The target is a DUF403 domain-containing protein from Pseudomonadota, and the sequence used here may represent just one domain of it. Its binding site is largely helical, with a patch of nonpolar side chains bordered by charged and polar ones. All structures are computed, and each effect on binding comes from calculation rather than experiment.

The target sequence is: MNLRPIIAERVEHLCAAMGTALYQVQGVEEILAKYHSIAFKLSDSPTLQEINNEFDRNFSHTAGMLVGLLRNERGADDQIAKRLSEFVDERAWLVHKLRRTDYLSLRDESGFQAVMRRVAQLENECEQLIELFHSLLVEYFISLGTPREHIEKEHEKALREIYGE

The starting design, an 88-residue minibinder, is: GEPWTAPERTAFNVVLLHLYFAQLILAALDEEGDESEEAIARQLERNREQVRARLAKEGLGSEENVERHLERVRGVVRALLERERAAR

Predicted complex (target, then binder):
Amino acid sequence: MNLRPIIAERVEHLCAAMGTALYQVQGVEEILAKYHSIAFKLSDSPTLQEINNEFDRNFSHTAGMLVGLLRNERGADDQIAKRLSEFVDERAWLVHKLRRTDYLSLRDESGFQAVMRRVAQLENECEQLIELFHSLLVEYFISLGTPREHIEKEHEKALREIYGE
Amino acid sequence: GEPWTAPERTAFNVVLLHLYFAQLILAALDEEGDESEEAIARQLERNREQVRARLAKEGLGSEENVERHLERVRGVVRALLERERAAR
């Protein structure tokens, strides 16, 4: 029995799933950087240049600092901070550890399916986190006085302009 | 739920940009104690390059888009100032 074609096919499926998950991880990183710079830096009234410098400089390690800020503002047991902390760990597994620590799992069907499930779970959590932080940004601007219907109207207008005139 | 399409993401980022700069301008107008159209125009010019940089990340960095979106920021500033004046 030649297992080499089976393992090669599993690697191809895994790489495709990892690529999709990584794309969504980048989406989480983008919304986190925006949330951090807008919700925490703007409210502390730093200069505009300080906000832009923090945004450009701190993206690569901002998630861990943001977890601390969320716990300080929302409580030590905050569920959003917990989900973000878990995302940081799962991202590290996907990006840095999966190939080294899980390659042997690809030898059998159950190990392969477990790794595929973990990657799919990370992708799904990314989609939920993007929606969650989108909602937090909207609520932040509502708290500053922007009516919800104004935000909704502007979003519909922007969509129409993108889709076509 | 449903995944965001690229246009939906861009539309959201554009709206965030308008709200973000409108709030920065409102804070500057409040600090200066000047809510005139001239003060608003001055603040829009001070933020032009940062608006351009953020629009460029969305593929919207052309001069035409920069002008269009600065006008949208101006509109948000005016609307929020009007609400503040009415609320006392």

The binder's first helix supplies most of the initial interface, laying F12, L16 and L19 across the target's L137, V138, F141 and I151. Each candidate is made from the current lead, the best design up to that point, and compared with it. All substitutions are in the binder.

The first candidate is N13S/L24A, which is predicted to bind about as tightly as the starting design. In the first helix, S13 hydrogen bonds to the target's K34, against which asparagine only packed, while A24 gives up a marginal contact with the target's L42. The exchange brings no net benefit, and neither substitution is kept.

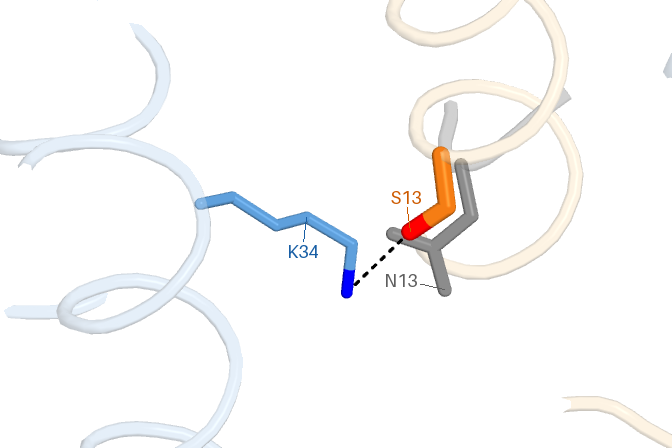
N13S beside the target's K34, with the old side chain in gray, the new one in orange and target residues in blue. Dashes in these pictures mark polar contacts in a single prediction; the text counts only contacts that most of the models share.

The complex formed with the L19H binder is expected to be far looser than with the current lead. Leucine rests on the target's F141 and I151, whereas the histidine variant cannot be placed reliably. A small polar ring is presumably a poor cover for these nonpolar side chains.

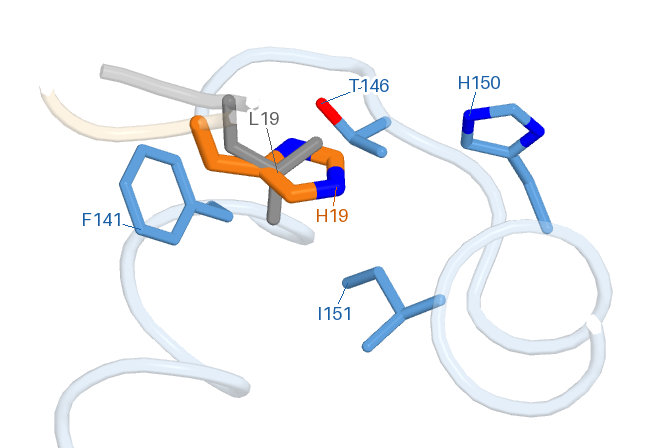
L19H with the target's F141, T146, H150 and I151.

According to the structural model, R9N/F12Y decreases binding. In the lead, R9 only grazes the target's E30, while F12 lies against its H134, L137 and V138. Adding a hydroxyl to that mostly nonpolar contact could be costly, but the candidate has no dependable pose, and the two substitutions cannot be separated.

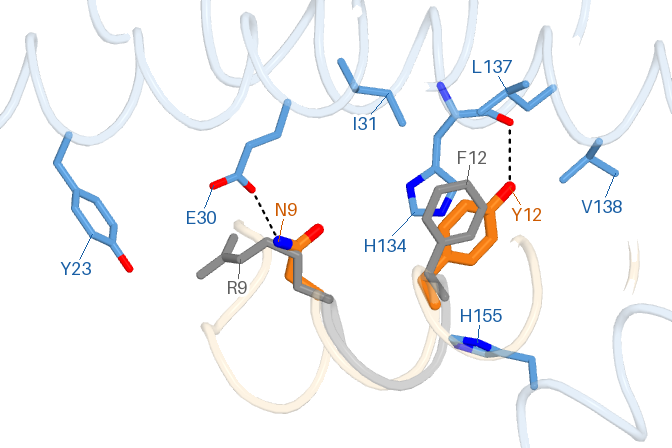
F12Y and R9N near the target's E30, H134, L137 and V138.

For the Q23H variant, computed binding remains much as it was. Histidine preserves glutamine's packing on the target's F141 and L144 and adds a hydrogen bond to its T146. This part of the first helix appears to accept either polar side chain, and the lead is unchanged.

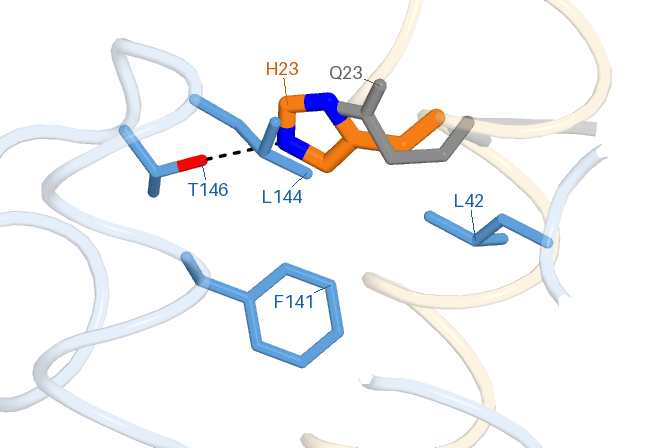
Q23H with the target's F141, L144 and T146.

If V15K/R54F/L80M/R83L is tested, it should come out far behind the current lead. V15 sits against the target's E154 and H155, and R83, in the third helix, against its P147; R54 and L80 make only glancing contacts. Lysine might seem a natural partner for E154, but its length may be awkward where a compact valine fits. With four substitutions and no trustworthy pose, the cause remains open.

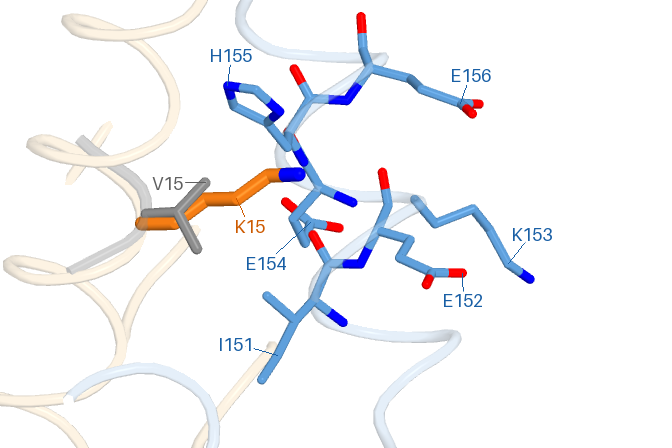
V15K, laid onto the earlier design's pose, with the target's I151, E154 and H155.

Relative to the current lead, F12M is predicted to bind better. Methionine retains the contacts with the target's H134 and V138 and reaches its H155 in place of L137. Nearby, the binder's R9 and N13 engage H134. A flexible nonpolar chain plausibly fits this surface better than a rigid ring, and the candidate becomes the lead.

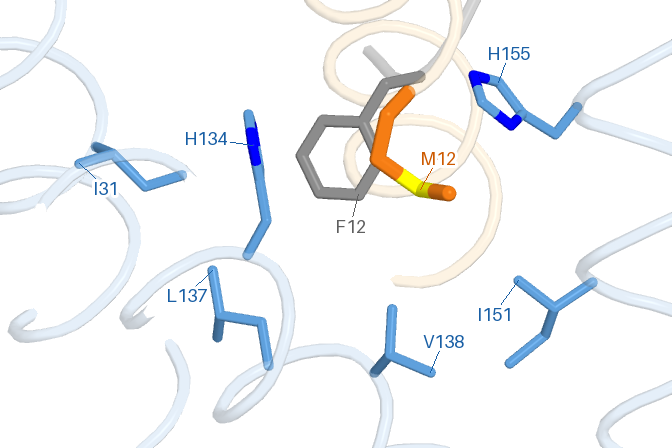
F12M with the target's H134, L137, V138 and H155.

The next candidate, W4F/L19M, is predicted to be a looser binder than the lead. In the N-terminal loop, tryptophan lies on the target's H134 and H155, whereas the smaller phenylalanine meets E131 instead. M19 keeps leucine's partners and adds the target's T146, but the binder's R9 loses its packing. The contacts point toward the loop as the source of the loss, although neither substitution is tested alone.

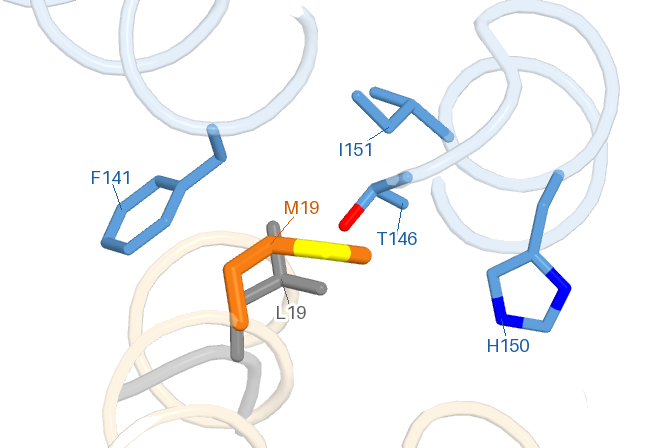
L19M with the target's F141, T146, H150 and I151.

With N13Y/L19Y, the modelled complex is tighter than with the current lead. Y13 exchanges a hydrogen bond to the target's H134 for packing on K34. Y19 still covers the target's F141 and I151, and extends to T146 and H150, hydrogen bonding to the latter. Tyrosine seems suited to this spot, offering a broad ring to the nonpolar residues and a hydroxyl to their polar border. The binder also shifts on the target, so the gain belongs to the pair, and both are carried forward.

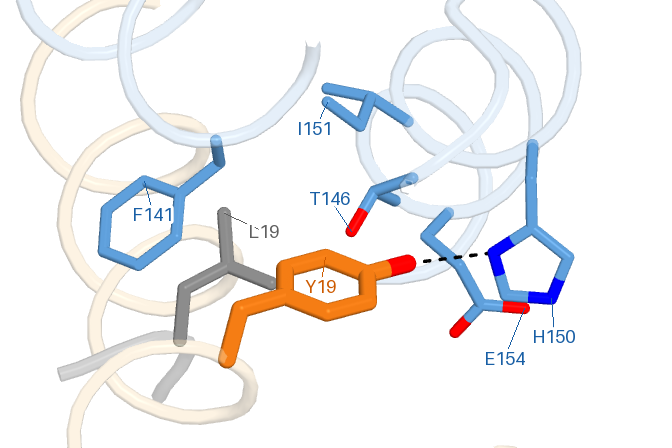
L19Y with the target's F141, T146, H150, I151 and E154.

In the model, A11I/Y13R/R54Q/R83K sharply decreases binding. No binding mode is well defined, so only the former contacts offer clues. A11 fits against the target's A158 and L159, where isoleucine may be too bulky, and arginine at position 13 would bring a positive charge toward the target's K34. The lead's hydrogen bonds from R54 to the target's S37 and from R83 to its G145 backbone are also at risk.

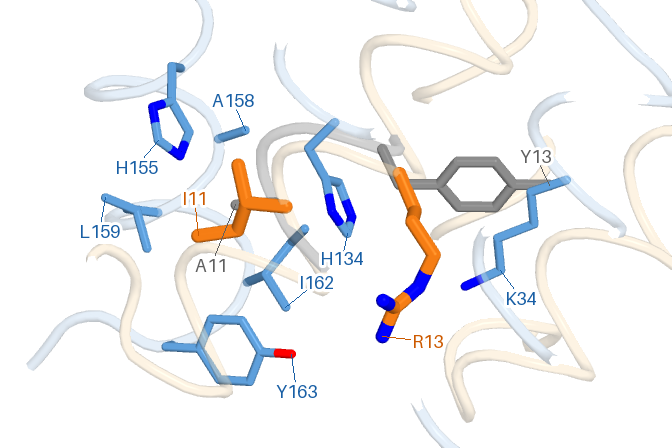
A11I and Y13R, laid onto the earlier design's pose, near the target's K34, A158 and L159.

For the M12T/Y13L/R72W/R83F variant, predicted binding deteriorates greatly. The short T12 meets the target's H134 and hydrogen bonds to H155, but abandons methionine's packing on V138 and I151; L13 stays on K34. In the third helix, W72 lies along the target's K157, A158 and E161, removing both a repulsion with K157 and a salt bridge with E161. F83 trades a backbone hydrogen bond for packing on the target's P147 and H150. The pose shifts, and the new aromatic contacts apparently fail to offset the losses.

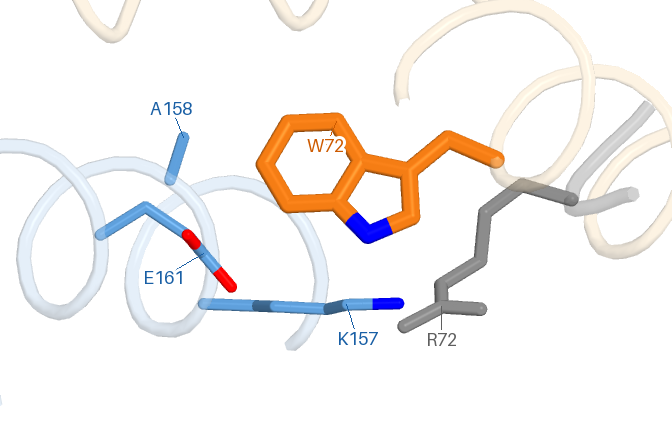
R72W with the target's K157, A158 and E161.

P3V/P7H/R9E/R54Y is expected to finish well behind the current lead. V3 reaches the target's E127, and H7 contacts I162 where proline contacted Y163. E9 loses arginine's packing on the target's I130 and H134 and puts a negative charge near its E30. Y54, in the second helix, keeps the contact with the target's L48 but not the hydrogen bond to S37. The repulsion and the missing bond are both plausible contributors.

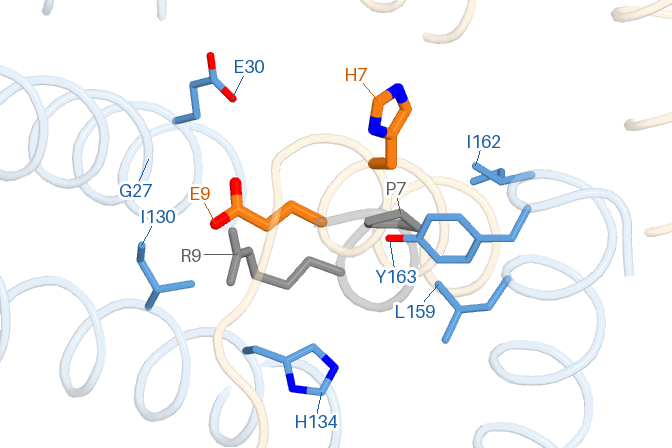
R9E and P7H near the target's E30, I130, H134, I162 and Y163.

Compared with the lead, E58K is computed to bind far worse. In the second helix, glutamate forms a salt bridge with the target's K34, while lysine pairs with E30 instead. The binder's L16 and Y20 also lose packing on V138 and F141, respectively. The two salt bridges are seemingly not interchangeable, perhaps because the one to K34 helps hold the binder in register.

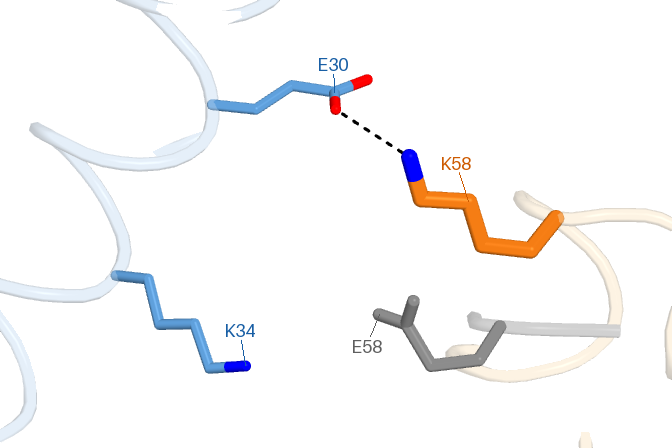
E58K with the target's E30 and K34.

Next comes A6P/Q23H/K57L/A79D, which is predicted to bind more tightly than the current lead. P6 just brushes the target's Y23, and H23 again hydrogen bonds to T146 while resting on L144. L57 replaces a hydrogen bond to the target's Q49 with nonpolar packing on L48. D79, in the third helix, packs against and hydrogen bonds to the target's H150, where alanine had no stable contact. Q23H alone made little difference in an earlier background, which hints that the others matter, but none is isolated. All four pass into the new lead.

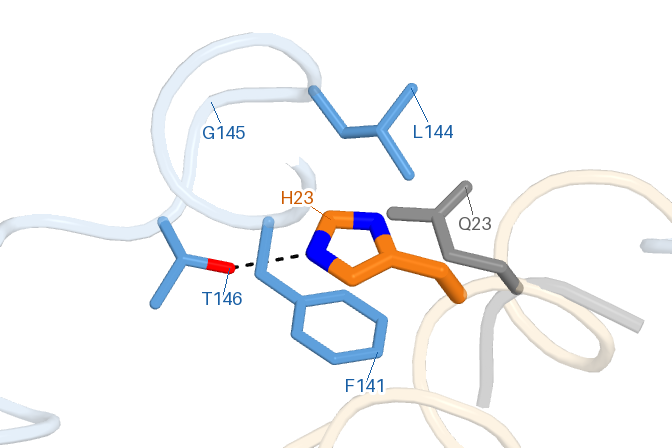
Q23H with the target's F141, L144, G145 and T146.

The complex bearing Y19V/E58K is expected to be much looser than that of the lead, and its geometry is uncertain. Valine is probably too short to span the target's F141, T146, H150 and I151, and it cannot reproduce tyrosine's hydrogen bonding to H150. However, E58K removes the acidic partner of the target's K34 and has already fared badly alone, so the cost of Y19V is unknown.

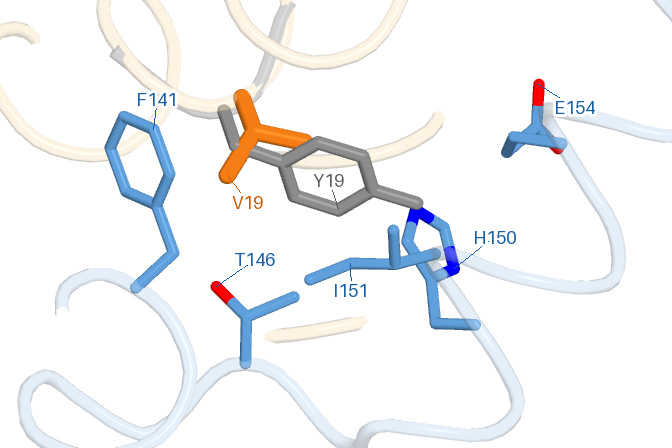
Y19V with the target's F141, T146, H150 and I151.

The model indicates that R9F/L17N greatly decreases binding. F9 packs on the target's G27 and I130 but cannot make arginine's hydrogen bond to Q24. Neither residue at position 17 has a persistent contact with the target, although asparagine, a poor helix former, could unsettle the first helix. Either substitution may be responsible.

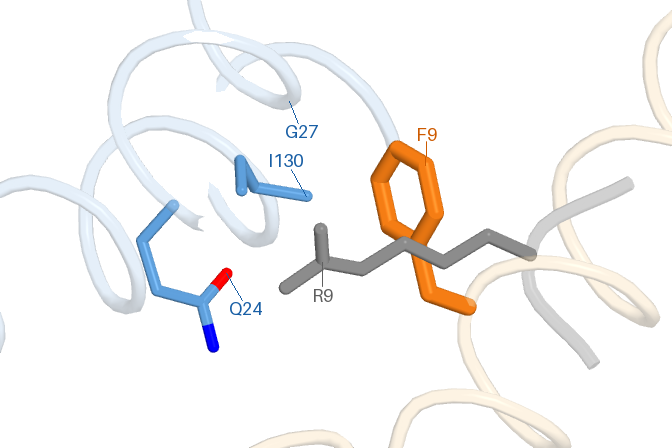
R9F with the target's Q24, G27 and I130.

With L17F alone, predicted binding falls steeply. Phenylalanine, like leucine, makes no lasting contact with the target, yet the start of the first helix rearranges, and the binder's E8 loses a hydrogen bond to the target's Y163. The contacts do not explain so large an effect; disturbed packing within the binder is one possibility.

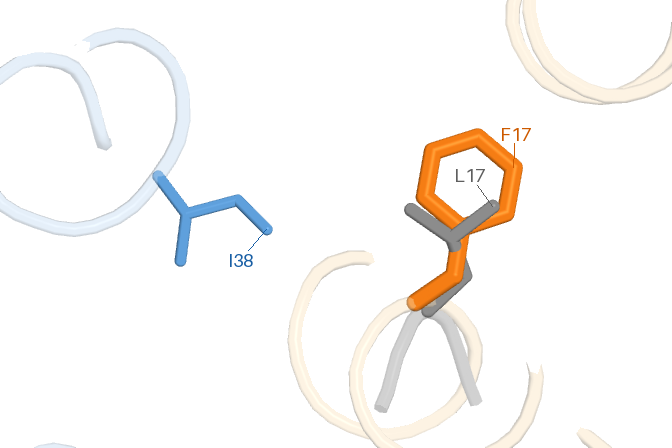
L17F near the target's I38.

If R54L is tested, it should fall far short of the current lead. Leucine maintains the packing on the target's L48 but loses the hydrogen bond to S37, and contacts again change at the start of the first helix. Arginine probably suits this position because its aliphatic stem and polar tip serve both target residues.

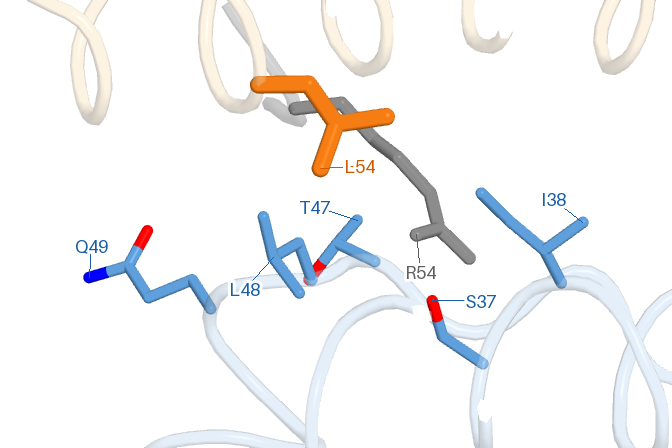
R54L with the target's S37, I38, L48 and Q49.

The best design overall is the lead carrying A6P/F12M/N13Y/L19Y/Q23H/K57L/A79D. It is predicted to bind far better than the starting design, and its interface is modelled with confidence.

Its sequence is: GEPWTPPERTAMYVVLLHYYFAHLILAALDEEGDESEEAIARQLERNREQVRARLALEGLGSEENVERHLERVRGVVRDLLERERAAR

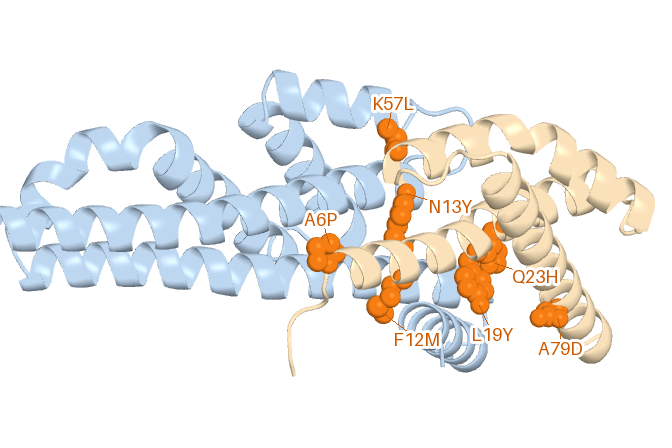
The whole final complex, with the target in pale blue, the binder in pale orange and the side chains that differ from the start as orange spheres.

For this target, the predictions favor a first helix that covers the nonpolar patch with flexible methionine at position 12, leucine at 16 and tyrosines at 19 and 20. Y19 also hydrogen bonds to the target's H150. Around this core, the favored design uses W4 on the target's H134, Y13 on K34, L57 on L48, and polar H23 and D79 at T146 and H150, although the benefit of each is not individually established.

The predictions also favor keeping an acid at position 58 for the target's K34, and arginine at 54 for its S37 and L48. Every candidate replacing R54 or R9 is computed to bind worse, though R9 is never changed alone. The clearest things to avoid are histidine at position 19, lysine at 58, leucine at 54 and phenylalanine at 17, a position that appears to matter without steadily touching the target.